Editing a nanobody against a phospholipase A2-like protein

The target is a phospholipase A2-like protein from Actinomycetes, or possibly one domain of it. Its site combines a helical surface with neighbouring loops, both carrying aromatic side chains.

Target sequence: MVASLALLVGAGVGQAAINAPAVTDDYLFSKSLAQFASIRTQRPYSTQLDWSSDGCSWSPDNPFGFKFLPACHRHDFGYRNYKRQGRFNETTRLRIDNNFKSDMYHQCAGNWSCNRTADAYYQAVRQFGAS

Starting nanobody: QVQLVETGGGLVQAGGSLRLSCAASGNTPDPYLTGWFRQAPGKQRELVAAILKDDGTGYADSVKGRFTISRDNTKGSVYLQMNSLKPEDTAVYYCAAIIVTYEGTVEEYWGRGTQVTVSS

The predicted pose of the binder on its target:
């Protein structure tokens, strides 16, 4: 007799409950940017985590050809999930913004001009990102 | 509405000098970063020099000691002084800028380029 446990598929509409703050922090601060980008294609726990993004918002996604879009995706993930979780304040915003700068520098692979462009994006989120 | 316009290109003999100028048309905030890029035929565009809003500067290794980027804060113009020119400096030179608007967006602008040709 083949196991028919799949017959209960329609009854289980929701996802397994997660510790959303802990998973958010793992994805933000423990995963590499490449690992995050891969996880993001699957959008796990989509009813409990906010995967939405407008890229680099009103800024170019890949300025001068530097590949910043994945960093912008992770920055949006941090902001939106911290807001959803009631954890968004100036201390946590600074931590997320510093992680954003680090992600962009990683994408730059030591290129000086890329790092300086990342500094401009960082300054923008520091001055205008608090809402 | 920002238009970057490069001037100062031309033909020069090896060992000579040129000064490129980049000016923005319109009423714009000062850029966070202005850079000079160049592209030789069949090659990828490369950044050769950049100047930040705080006057910090950086250069590609291939031009260090020969090229100097500067800004006239009164006019907002950015210059590239190119000394000891070599035939391998032959390229179209583009001015580009990163601007942060009052609305908190980052905007990227490019000029149309100016030809620099260094004969041997």
């Amino acid at each position: 007799m083949v196991a028919s446990l799949a017959l209960l598929v329609g009854a289980g509409v929701g996802q397994a409950a997660i510790n959303a703050p802990a998973v958010t922090d793992d994805y933000l601060f423990s995963k590499s940017l490449a690992q995050f980008a891969s996880i993001r294609t699957q959008r796990p726990y989509s009813t409990q985590l906010d995967w939405s993004s407008d890229g680099c918002s009103w800024s170019p996604d890949n300025p001068f050809g530097f590949k910043f879009l994945p960093a912008c995706h992770r920055h949006d993930f941090g902001y939106r999930n911290y807001k959803r979780q009631g954890r968004f304040n100036e201390t946590t915003r600074l931590r997320i913004d510093n992680n954003f700068k680090s992600d962009m520098y990683h994408q730059c692979a030591g290129n000086w001009s890329c790092n300086r462009t990342a500094d401009a994006y960082y300054q923008a989120v520091r001055q205008f990102g608090a809402s | 509405q920002v238009q970057l316009v490069e001037t100062g290109g031309g033909l020069v003999q090896a060992g000579g000098s040129l000064r490129l100028s980049c000016a923005a048309s319109g009423n714009t905030p000062d850029p966070y970063l202005t850079g000079w890029f160049r592209q030789a035929p069949g090659k990828q565009r490369e950044l050769v020099a950049a100047i930040l809003k705080d006057d910090g500067t950086g250069y590609a290794d291939s031009v260090k000691g020969r090229f100097t980027i500067s800004r006239d804060n009164t006019k907002g113009s950015v210059y590239l002084q190119m000394n000891s020119l070599k035939p391998e400096d032959t390229a179209v030179y583009y001015c580009a800028a990163i601007i942060v608007t009052y609305e908190g967006t980052v905007e990227e602008y490019w000029g149309r380029g100016t030809q620099v040709t260094v004969s041997s």

Every structure and binding outcome here is computed, and none comes from an experiment. Numbering runs sequentially along each chain, without an antibody numbering scheme.

At the start, the nanobody's first two binding loops, CDR1 and CDR2, meet the target's helical residues W112, R116, A120 and Q123. Its third loop, CDR3, reaches target W58, S59 and F128, and joins the framework around target F64. Each trial edits the template, meaning the best design so far.

1. What does Y to R at position 32 do to the interaction with the target? Prediction: It loosens the interaction. In the template, Y32 of CDR1 rests against target A120 and Q123, whereas the variant cannot be placed reliably. A flexible, charged chain may be a poor substitute for a flat ring here. Y32 stays.

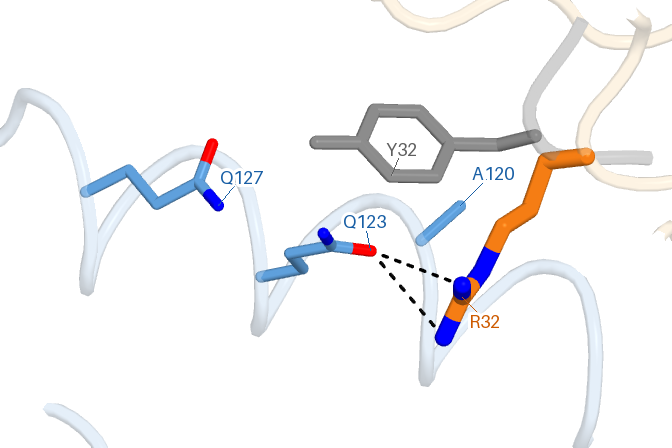
Y to R at position 32, with the old side chain in gray, the new one in orange, and target A120, Q123 and Q127 in blue. In every panel, a dashed line is a polar contact in that particular model; a bond that most other predictions lack is treated as absent in the text.

2. Is binding diminished with Y to K at position 32? Prediction: Yes, it is diminished. Lysine also removes the ring that meets target A120 and Q123, and again no dependable pose emerges. The two results suggest that this patch does not welcome a long, positive side chain. The template is unchanged.

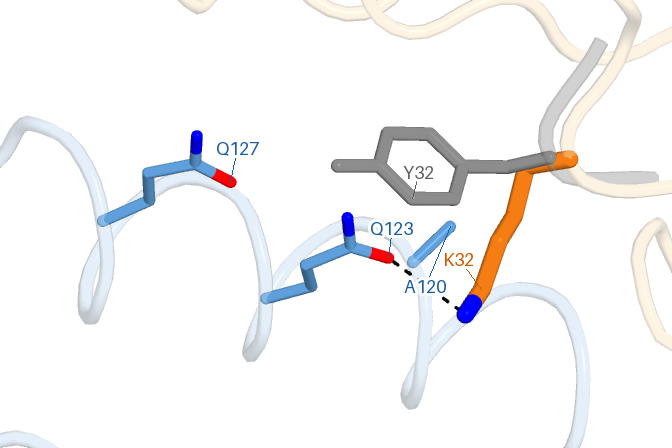
Y to K at position 32, beside target A120, Q123 and Q127.

3. Does a variant with G to M at position 58 and V to Y at position 100 outperform the template at binding? Prediction: No, it underperforms. Binder G58 in CDR2 only grazes target W112, while V100 in CDR3 leans on target F128. Both replacements add bulk and might crowd the interface, but the variant's placement is uncertain and neither edit can be blamed alone. Both are dropped.

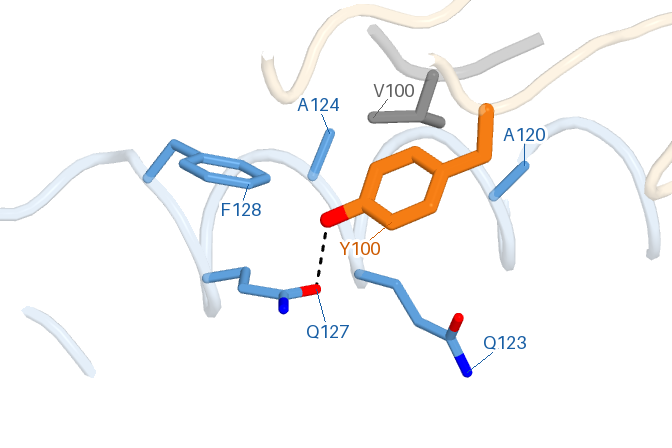
V to Y at position 100, with target A120, Q123, A124, Q127 and F128.

4. How do Y to D at position 32 and A to L at position 97 affect the interaction? Prediction: They weaken it. Aspartate removes the ring facing target A120 and Q123, and leucine enlarges a CDR3 residue that only brushes target F64. No trustworthy pose shows their new contacts. Loss of the ring would fit the earlier trials, though the leucine may contribute. Neither is kept.

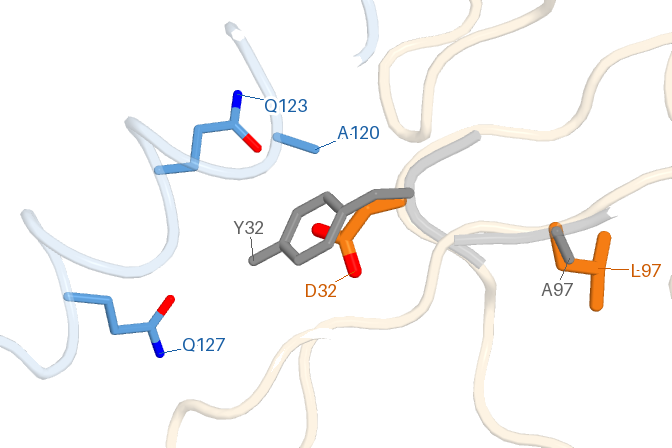
Y to D at position 32 and A to L at position 97, with target A120, Q123 and Q127.

5. Does binding decline with E to L at position 108? Prediction: Yes, it declines. E108 in the binder's CDR3 lies against target P63 and F64 and hydrogen bonds to the F64 backbone. Leucine's side chain cannot make that bond, a plausible cause of the loss, although the variant's pose is too uncertain to confirm it. E108 stays.

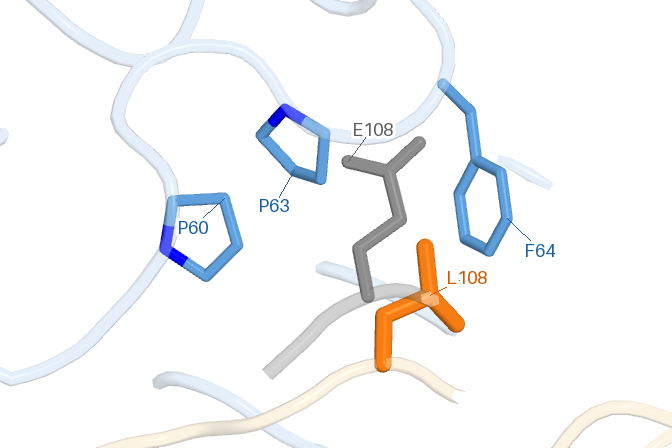
E to L at position 108, near target P60, P63 and F64.

6. Does L to F at position 52 give better binding than the template? Prediction: No, it gives poorer binding. L52 in CDR2 touches target R116, and with phenylalanine there the complex has no reliable arrangement. A ring can stack with arginine, but this one may be too large or rigid for the space. The edit is set aside.

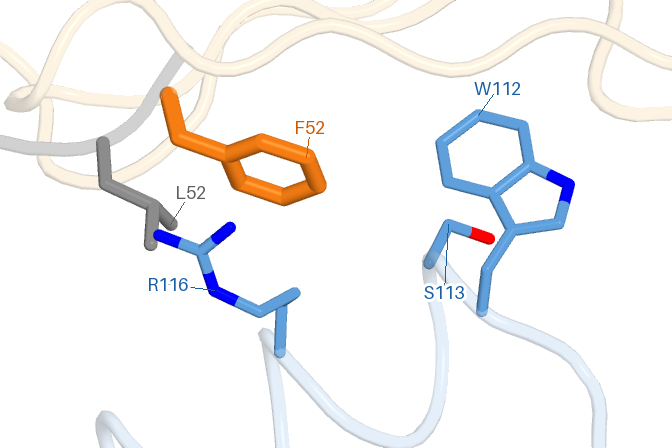
L to F at position 52, with target W112, S113 and R116.

7. What happens to the interaction with I to W at position 98 and E to W at position 108? Prediction: It loosens. Binder I98 sits against target F64 and T117, and binder E108 bonds to the backbone of that same F64. The tryptophans' contacts cannot be assigned with confidence; crowding, the missing hydrogen bond or both could be responsible. Neither edit is carried forward.

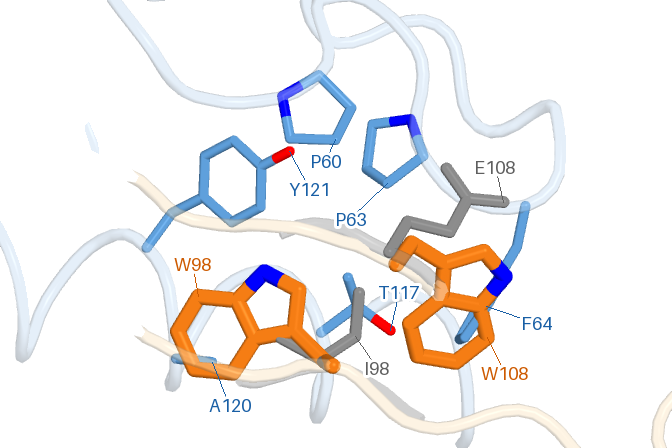
I to W at position 98 and E to W at position 108, laid onto the earlier design's pose, with target P60, P63, F64, T117, A120 and Y121.

8. Is binding diminished with Y to F at position 32? Prediction: No, it is enhanced. F32 keeps target A120 and Q123 and also reaches A124, Q127 and F128. Removing the hydroxyl while keeping the ring probably suits this partly nonpolar surface. The pose shifts, bringing binder L33, F37 and L52 against target F64, P63 and D119, respectively. Binder V106 loses its packing with target S59, and binder E108 and W110 lose theirs with target F64. This variant becomes the template.

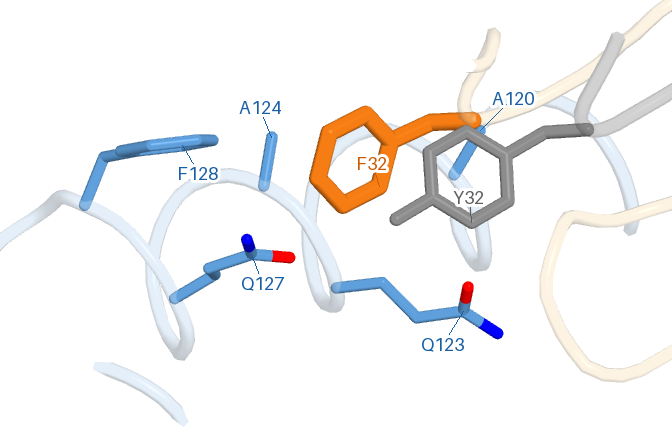
Y to F at position 32, with target A120, Q123, A124, Q127 and F128.

9. Does a variant with G to S at position 58 and E to D at position 108 outperform the template? Prediction: No, they perform alike. Binder S58 only skims target W112 and R116. Where the template's E108 rests on target S59, D108 contacts target W58, S59 and N62, hydrogen bonding to N62 and the S59 backbone. In the shifted pose, framework R45 and L47 gain hydrogen bonds to target D61 and S113, while binder F32 and L33 lose contacts. The gains and losses may cancel, and neither edit is kept.

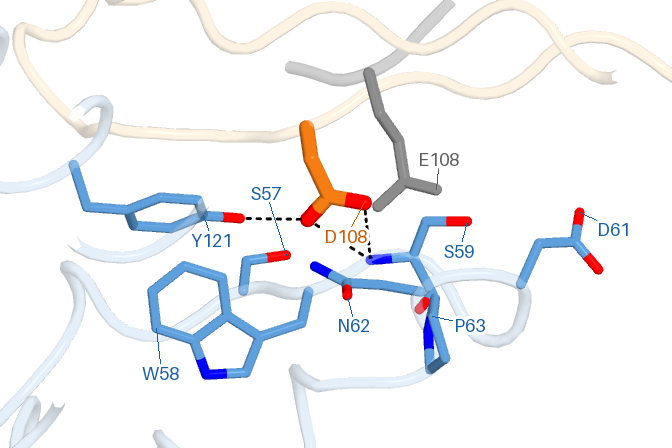
E to D at position 108, with target residues including W58, S59, D61 and N62.

10. What do F to Q at position 32 and E to R at position 108 do to the interaction? Prediction: They loosen it greatly. Glutamine removes the ring that spans the target helix from A120 to F128, and arginine reverses the charge beside target S59. No credible pose remains. Both positions have been sensitive to single edits, so either could drive the loss. The template stands.

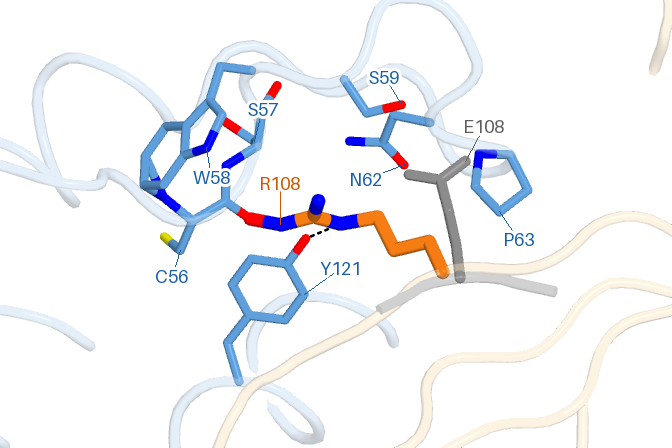
E to R at position 108, with target residues including W58, S59, N62 and P63.

11. Is binding reduced by D to H at position 54? Prediction: No, it is about the same. D54 in CDR2 hydrogen bonds to target Q123, whereas H54 has no consistent partner. The pose moves: binder F32 trades target A124, Q127 and F128 for D119, while binder L52 and V100 gain target W112 and A120, respectively. The bond appears dispensable, or the new contacts make up for it. D54 stays.

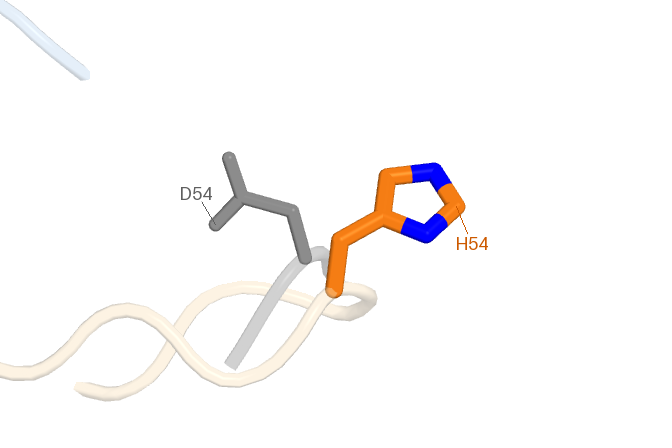
D to H at position 54, with the old binder laid onto the new pose and no target residue near enough to draw.

12. Does a variant with T to D at position 34 and L to D at position 52 outperform the template? Prediction: Yes, by a wide margin. Binder L52 touches target R116, D119 and A120, while D52 lies against target W112 and R116. Its negative charge may complement the arginine, although no salt bridge is seen. Position 34 in CDR1 has no lasting target contact before or after, but could act indirectly, so the credit belongs to the pair. As the pose shifts, binder L33 gains target W112, binder V100 gains target A120, and binder F32 exchanges target A124, Q127 and F128 for D119. Both edits join F32 in the template.

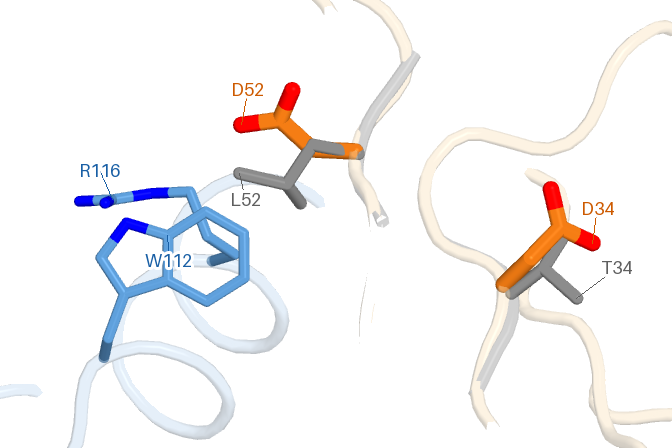
T to D at position 34 and L to D at position 52, with the old binder laid onto the new pose, beside target W112 and R116.

13. How does D to G at position 55 affect the interaction? Prediction: Nothing notable happens, and the interaction holds. Neither residue at this CDR2 position keeps in contact with the target, which probably explains why removing the charge matters so little. The template retains D55.

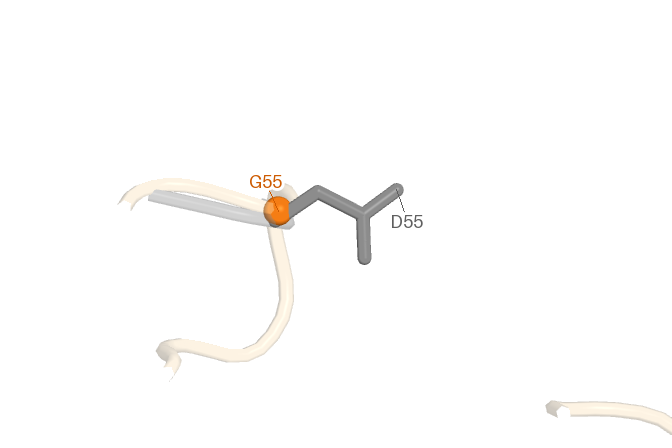
D to G at position 55, with no target residue close enough to draw.

14. Is binding diminished with E to R at position 103? Prediction: No, it is essentially undiminished. Both side chains at this CDR3 position only brush target F128, suggesting that charge matters little at this edge. The backbone hydrogen bond from binder T101 to target Q127 disappears without evident cost. The edit is not adopted.

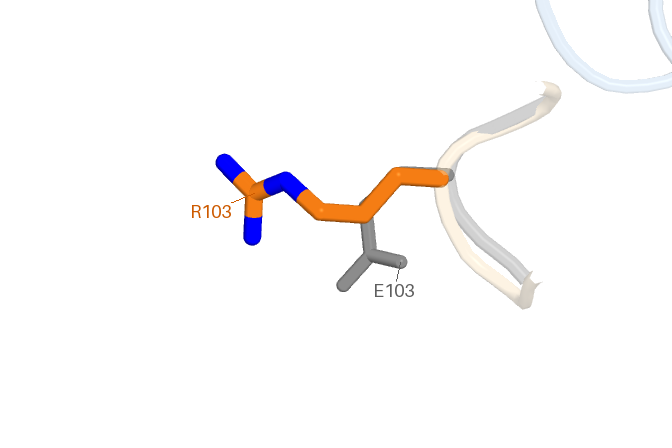
E to R at position 103, with no target residue within drawing range.

15. Does L to H at position 33 give better binding than the template? Prediction: No, the variant underperforms. L33 in CDR1 nestles among target F64, W112, R116 and T117. Histidine keeps all but T117 and adds hydrogen bonds to the side chain and backbone of target S113. Elsewhere, binder A50 gains target W112, and binder T101 loses its bond to target Q127, a loss tolerated in the previous trial. The likely lesson is that new hydrogen bonds need not repay the cost of putting a polar group in greasy surroundings. L33 stays.

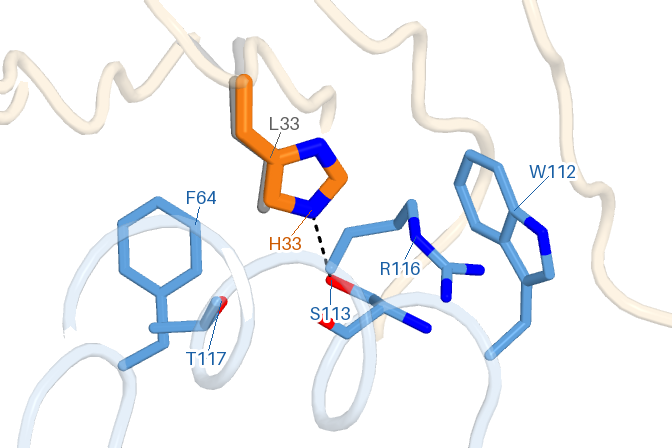
L to H at position 33, with target F64, W112, S113, R116 and T117.

16. What does E to Y at position 103 do to the interaction? Prediction: It leaves the interaction much as it is. Binder E103 makes glancing contact with target F128, and tyrosine finds no steady partner. Binder V106 loses its packing against target S59 with little apparent effect. Position 103 again seems peripheral, and E103 stays.

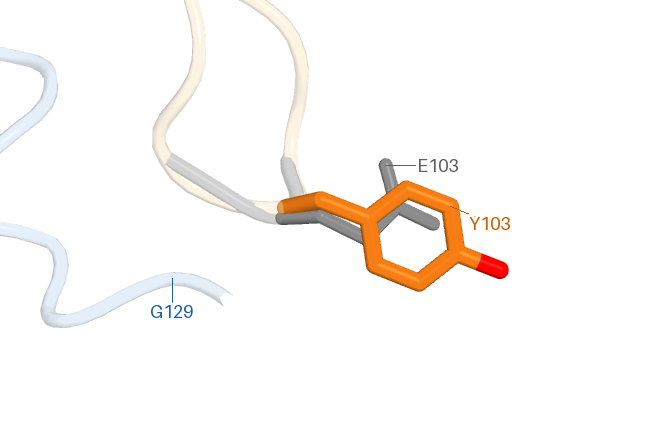
E to Y at position 103, near target G129.

The best design overall comes from trial 12 and carries Y to F at position 32, T to D at position 34 and L to D at position 52. It is predicted to bind far better than the starting nanobody, with moderate confidence in the modelled interface.

Final nanobody: QVQLVETGGGLVQAGGSLRLSCAASGNTPDPFLDGWFRQAPGKQRELVAAIDKDDGTGYADSVKGRFTISRDNTKGSVYLQMNSLKPEDTAVYYCAAIIVTYEGTVEEYWGRGTQVTVSS

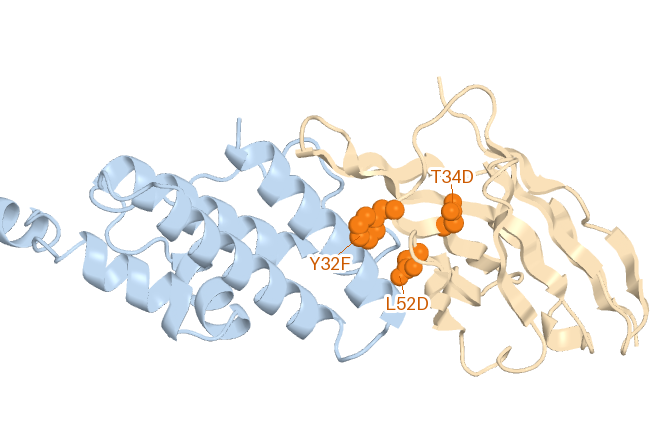
The final complex, with the target in pale blue, the binder in pale orange and the side chains that differ from the start as orange spheres.

Against this target, the predictions favor a largely nonpolar cradle for target F64, formed by binder L33, F37, A96, I98 and W110. Along the helix, they favor phenylalanine at binder position 32 and aspartate at 52, near target W112 and R116, together with aspartate at 34. In CDR3, V100 meets the helix, T105 and V106 hold the loop around target W58 and S59, and position 108 appears to suit an acidic side chain that can hydrogen bond to the target's backbone. Binder positions 54, 55 and 103 tolerate the edits tried but gain nothing from them.

The predictions argue against a positive charge at binder position 32, histidine at 33, phenylalanine at 52 and leucine at 108. Extra bulk at 58, 97, 98 or 100 also looks risky, as do aspartate or glutamine at 32 and tryptophan or arginine at 108, though that evidence comes only from paired edits.